Client: The target is the respiratory-chain NADH dehydrogenase 24 Kd subunit from Bacillota, or possibly one domain of it: MLIIQVCVGSSCFLRGSKKIITEIERLIAEFQLGDKILLKGCFCHEKCTGGVTVTAGEKFFTGVTPQDVEELFKQKILPAIKGDTECL

The starting design is a 68-residue minibinder: SREAYRILRELARRFGDEELERLARRIIEEGDEGAFYEFLKIVERLAKERGDEEAEELAFLLVKAYPN

The predicted pose of the binder on its target:
Amino acid sequence: MLIIQVCVGSSCFLRGSKKIITEIERLIAEFQLGDKILLKGCFCHEKCTGGVTVTAGEKFFTGVTPQDVEELFKQKILPAIKGDTECL
Amino acid sequence: SREAYRILRELARRFGDEELERLARRIIEEGDEGAFYEFLKIVERLAKERGDEEAEELAFLLVKAYPN
Repeated sequence: MLIIQVCVGSSCFLRGSKKIITEIERLIAEFQLGDKILLKGCFCHEKCTGGVTVTAGEKFFTGVTPQDVEELFKQKILPAIKGDTECL
Repeated sequence: SREAYRILRELARRFGDEELERLARRIIEEGDEGAFYEFLKIVERLAKERGDEEAEELAFLLVKAYPN
């Protein structure tokens, strides 16, 4: 189970955290990963300079915009899931 | 958005905070985006001060449900 956290603090709301959440949900459904990914919120106000903070397992991504999400998901998140599954 | 309004009321009730209740009414009745921002700001502060993980989850659901 990979835990993805999106900052939902007030500053991150203004920077588009809702759109980021929506896009991540769409991608989870598109790739049929609902049983492998848990999407949650967090409060990380001090770390949201220049964009939204997103974590995926131990990986930490700052400055994320809604336009970045699909590439981030495909290039950074999917390989982490694939690696976990294949290690079993 | 009925889900967003339910969560706004739940968070205001959970903390028993008069400012949150005032802001929730402005959001629901007027669609005041500035009031929504201030609402989140207060929830963020209170949830952190109290270590309230349920409020953190409610805030996530609220942001998800809020139309913008």

What does the site look like?

Consultant: The target presents Ser10, Phe13, Leu14, Lys18, Ile21 and Glu25 on helices, a strand from Leu39 to Cys42, and loops bearing Val8, Gly9, Phe43 and His45. The binder meets it with its third and fourth helices and its tail. Every structure and binding change here is computed from modelled interfaces, not measured.

Client: Would a binder with isoleucine in place of Glu44 and glutamine in place of Phe60 outcompete the starting design, our reference?

Consultant: No, it is predicted to lose heavily. Glu44 hydrogen-bonds to the target's Ser10 backbone, while Phe60 lies against its Ile21 and strand. The variant has no reliable pose, and either mutation could be responsible.

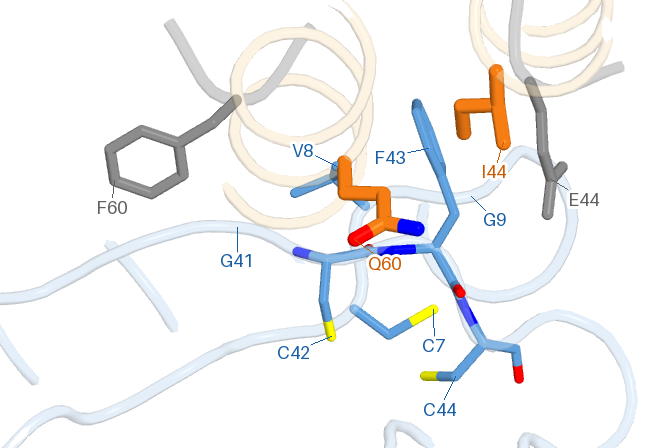
Gln60 and Ile44 overlaid on the reference pose near the target's Gly41 and Phe43, with old side chains gray, new ones orange and target residues blue. Throughout, dashed lines are the polar contacts of just the one model drawn; the text goes by what most predictions agree on, which may be fewer bonds.

Client: Where does leucine in place of Glu44, with aspartate in place of Tyr66, stand against the reference?

Consultant: Behind it, by prediction. Leucine's side chain cannot hydrogen-bond, and aspartate lacks the ring that Tyr66 rests on the target's Phe13. Both losses could matter, but the variant's placement is uncertain.

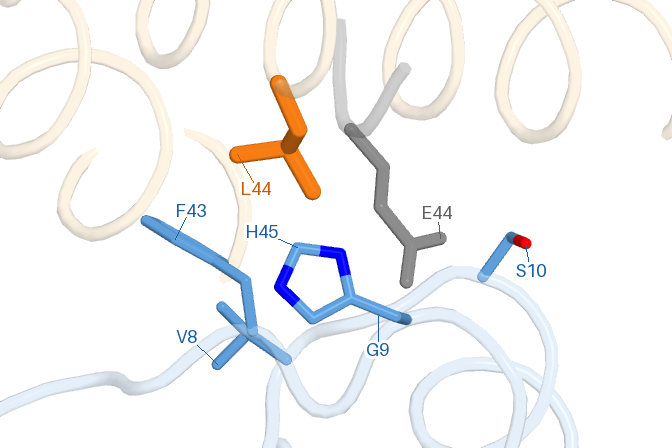
Leu44 with the target's Gly9, Ser10 and Phe43.

Client: What comes of arginine in place of Glu44 and isoleucine in place of Lys64?

Consultant: Decline, and a steep one in the model. The charge at 44 reverses, and isoleucine cannot form Lys64's salt bridge to the target's Glu25. Without a trustworthy pose, those are only candidate causes.

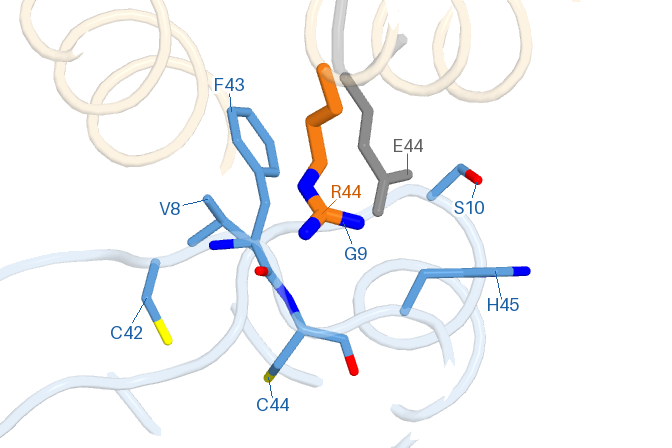
Arg44 overlaid on the reference pose near the target's Ser10 and Phe43.

Client: Would phenylalanine in place of Ala59, with asparagine in place of Lys64, beat the reference?

Consultant: No, it is expected to lose. Ala59 sits against the target's Phe43, where a ring might not fit, and neutral asparagine gives up the salt bridge. The model settles on no clear arrangement to test either idea.

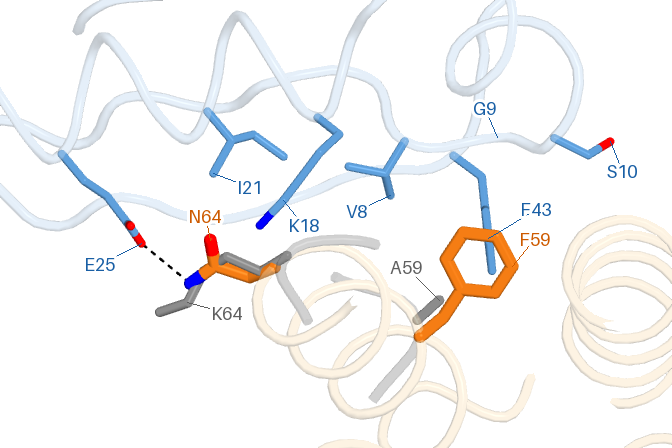
Asn64 and Phe59 with the target's Lys18, Glu25 and Phe43.

Client: How does arginine in place of Glu44, with threonine in place of Tyr66, compare?

Consultant: It falls behind in the prediction. Arg44 still touches the target's Phe43, as the binder's Val43 now does, but the bond to Ser10 is gone. Thr66 keeps its backbone hydrogen bond to the target's Lys18 yet leaves Phe13. Either loss may contribute.

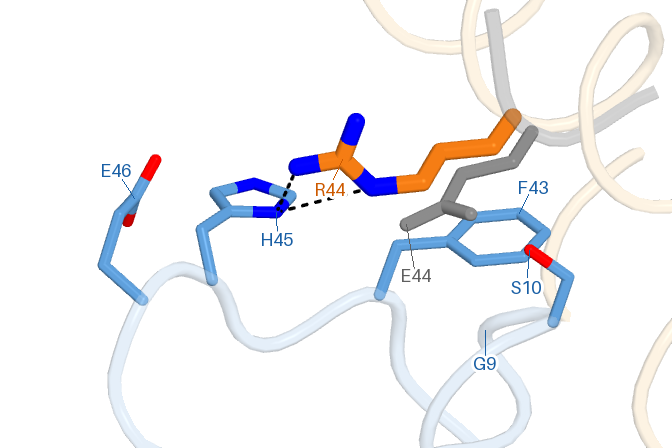
Arg44 with the target's Ser10, Phe43 and His45.

Client: What is the verdict on arginine in place of Phe60 and isoleucine in place of Val63?

Consultant: Decline, predicted to be large. Arginine brings charge to a largely nonpolar patch, and isoleucine adds bulk where Val63 nestles among the target's Val8, Phe13 and Lys18. No dependable pose emerges to show which matters.

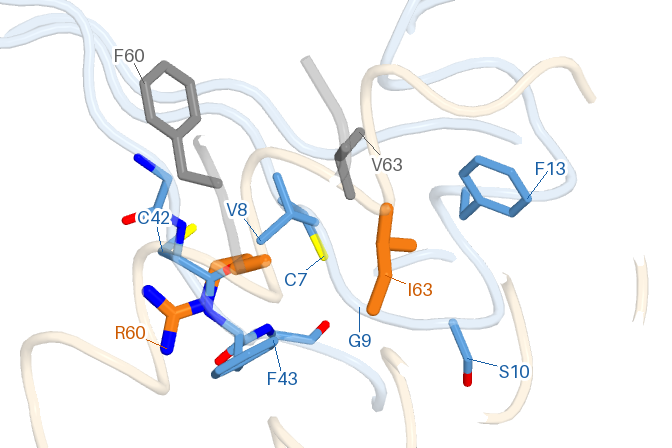
Arg60 and Ile63 overlaid on the reference pose near the target's Val8, Phe13 and Gly41.

Client: Would aspartate in place of Leu40, with phenylalanine in place of Asn68, outcompete the reference?

Consultant: No, it would plausibly lose. Leu40 touches the target's Ser10 and Phe13, whereas Asp40 hydrogen-bonds to Ser10 but abandons the ring. Asn68 only grazes the target, and Phe68 finds no lasting contact. The new bond may not repay the lost nonpolar packing, though the two mutations cannot be separated.

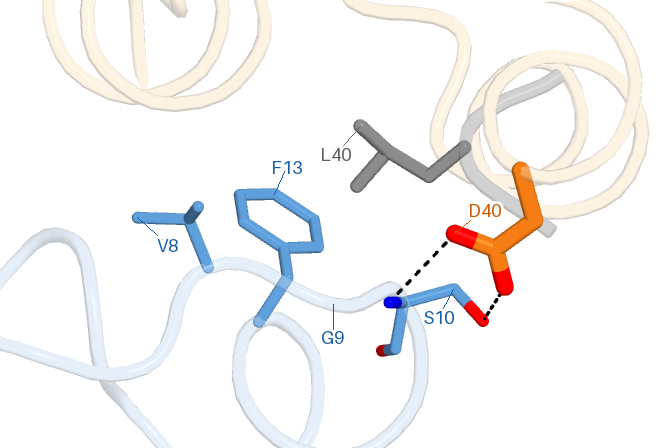
Asp40 with the target's Ser10 and Phe13.

Client: Where does arginine in place of Glu38 stand?

Consultant: Level with the reference, as modelled. Position 38 is on the third helix, but neither side chain holds a contact with the target, which probably explains why reversing the charge matters so little.

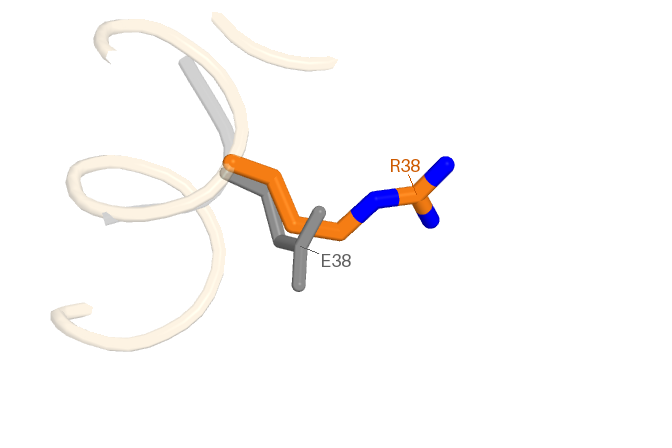
Arg38, with no target residue close enough to draw.

Client: Can you give me a verdict on asparagine in place of Phe60 and isoleucine in place of Val63?

Consultant: Decline, and the predicted drop is severe. Small, polar asparagine is unlikely to cover the surface that Phe60 does. The pose is doubtful, however, and Ile63 may share the blame.

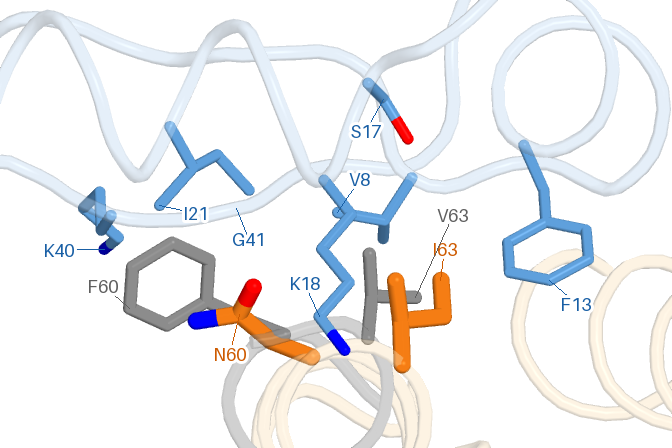
Asn60 and Ile63 with the target's Val8, Phe13, Ile21 and Gly41.

Client: Would glutamate in place of Phe60, on its own, beat the reference?

Consultant: No, it is predicted to lose. Glu60 stays against the target's Lys40 and Gly41 and hydrogen-bonds to the Gly41 backbone, but loses Ile21 and Leu39. The binder's Val43 gains the target's Phe43, while Val63 slips off Val8 and Lys64 drops its backbone bond to Lys18. I infer that the ring both covers nonpolar surface and seats the fourth helix.

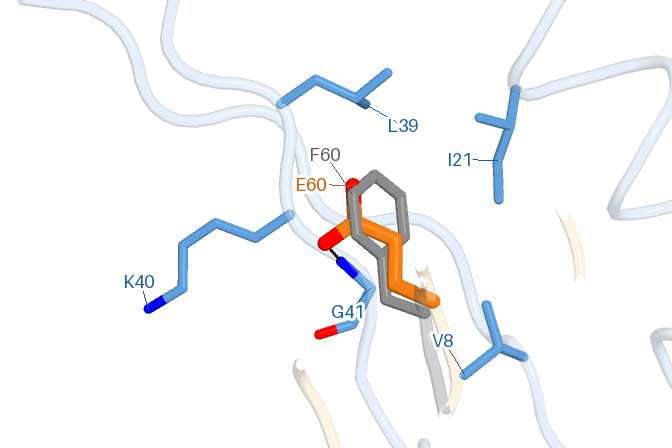
Glu60 with the target's Ile21, Leu39, Lys40 and Gly41.

Client: Where does lysine in place of Glu44 leave us?

Consultant: Behind the reference, in the model. Lysine still leans on the target's Phe43 but loses the Ser10 backbone bond. Glutamate can accept a hydrogen bond from a backbone amide, which lysine, arginine, leucine and isoleucine side chains cannot. That reading fits all the variants at 44, although only this one isolates the position.

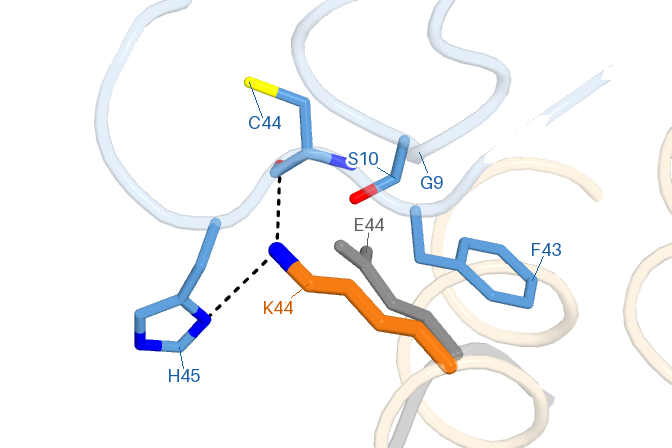
Lys44 with the target's Gly9, Ser10 and Phe43.

Client: What does valine in place of Tyr37 do?

Consultant: Improvement, by prediction. Tyr37 lies on the target's Ser10 and Leu14, while Val37 touches Phe13 and Leu14, and the binder's Glu33 now reaches Phe13 too. The compact side chain may let the third helix settle against that ring. This variant becomes the reference.

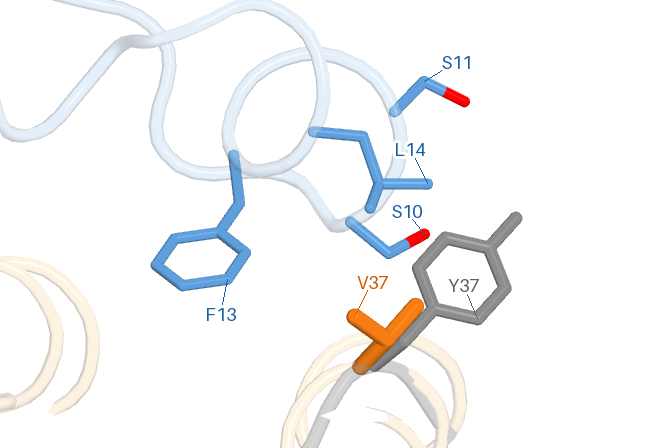
Val37 with the target's Ser10, Phe13 and Leu14.

Client: Would isoleucine in place of Lys48, with glutamine in place of Asn68, outcompete it?

Consultant: Yes, plausibly it would. Ile48 meets the target's Phe43 and His45 just as lysine does, but with an uncharged surface that may suit them better. The longer Gln68 rests on the target's Phe13 and Lys18, where asparagine merely brushes Lys18, and the binder's Glu44 adds a contact with Gly9. Neither mutation can take sole credit, and both go into the reference.

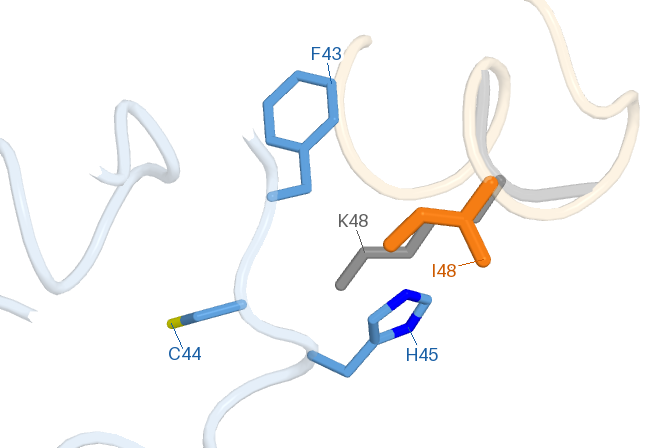
Ile48 with the target's Phe43 and His45.

Client: How does arginine in place of Glu53 compare?

Consultant: It is predicted to be about level. This fourth-helix position makes no persistent contact with the target as either residue, so the reference keeps glutamate.

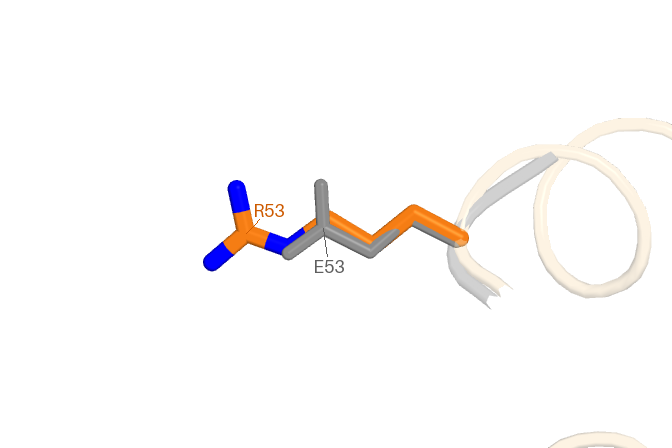
Arg53, with no target residue close enough to draw.

Client: What is your word for tryptophan in place of Gln68?

Consultant: Decline, as computed. Trp68 keeps the target's Phe13 but loses Lys18, and the binder's Tyr66 comes off Phe13. The large ring seems to displace its neighbor, so Gln68 stays.

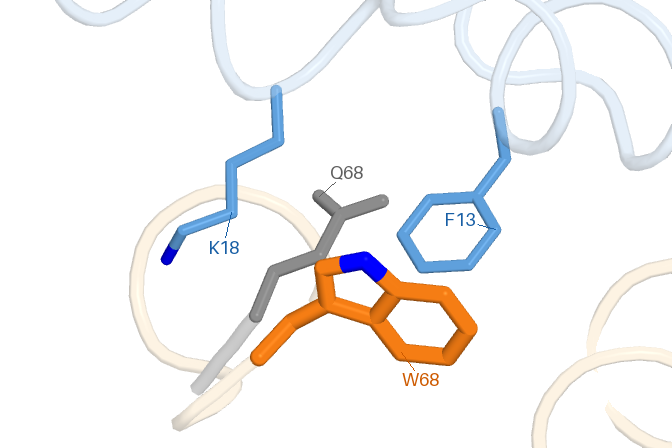
Trp68 with the target's Phe13 and Lys18.

Client: Would aspartate in place of Lys41, with arginine in place of Lys64, beat the reference?

Consultant: Yes, it is expected to. Lys41 hardly reaches the target's Ser10, whereas Asp41 sits against it and forms a hydrogen bond, with Leu40 still in place. Arg64 preserves the backbone bond to Lys18, the Ile21 contact and the Glu25 salt bridge, and lies more closely against Glu25. Either or both could help, and both carry forward.

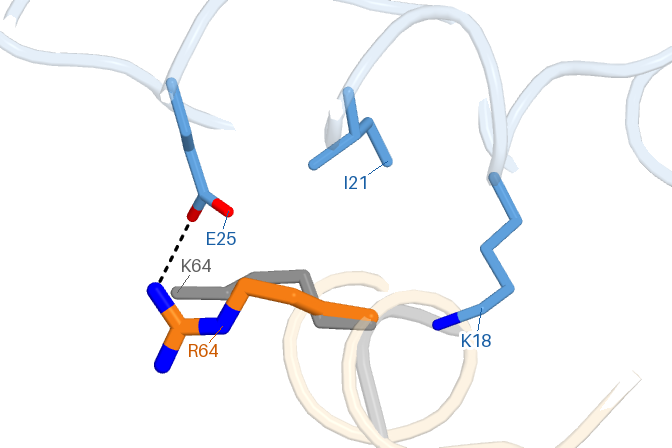
Arg64 with the target's Lys18, Ile21 and Glu25.

Client: Where does isoleucine in place of Leu11 stand?

Consultant: Level with the reference, in the prediction. This is a conservative swap in the first helix, and neither residue engages the target, so leucine stays.

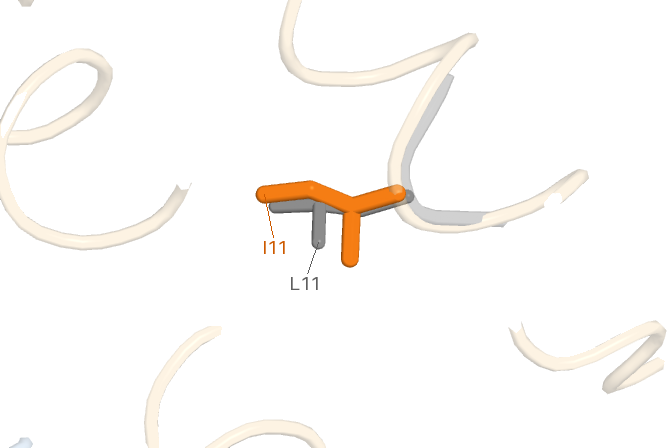
Ile11, with no target residue close enough to draw.

Client: Which design comes out best overall?

Consultant: The one carrying Val37, Asp41, Ile48, Arg64 and Gln68. It is predicted to bind far better than the start, with a confidently modelled interface.

Its sequence is: SREAYRILRELARRFGDEELERLARRIIEEGDEGAFVEFLDIVERLAIERGDEEAEELAFLLVRAYPQ

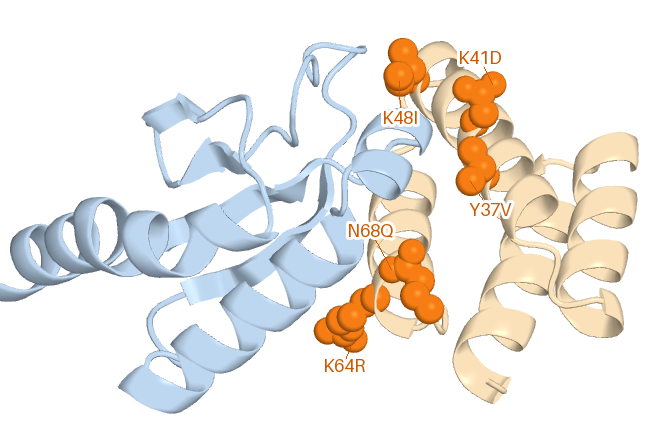
The whole final complex, with the target pale blue, the binder pale orange and side chains that differ from the start as orange spheres.

Client: What does this target want from a binder?

Consultant: The predictions favor nonpolar cover for its two exposed phenylalanines. The binder's Phe36, Val37, Leu40, Val63 and Tyr66 surround the target's Phe13, with a compact residue preferred at 37, while Ala47, Ile48 and Ala59 lie against its Phe43. Phe60 spans the target's Ile21 and strand, and every polar replacement tried there fares worse.

Polar groups are favored where they have a partner: acidic side chains at binder positions 41 and 44 for the target's Ser10, a long basic one at 64 for Glu25, and glutamine at 68 alongside Lys18. The backbone at 64 and 66 also holds that lysine. Support for 41, 48 and 64 comes only from paired mutations, and Phe36 and Ala47 are untested.

The predictions argue against a positive charge at 44, a bulky ring at 68, and trading nonpolar packing for a hydrogen bond at 60 or, less certainly, 40. The mutations away from the interface, at 11, 38 and 53, offer no predicted gain.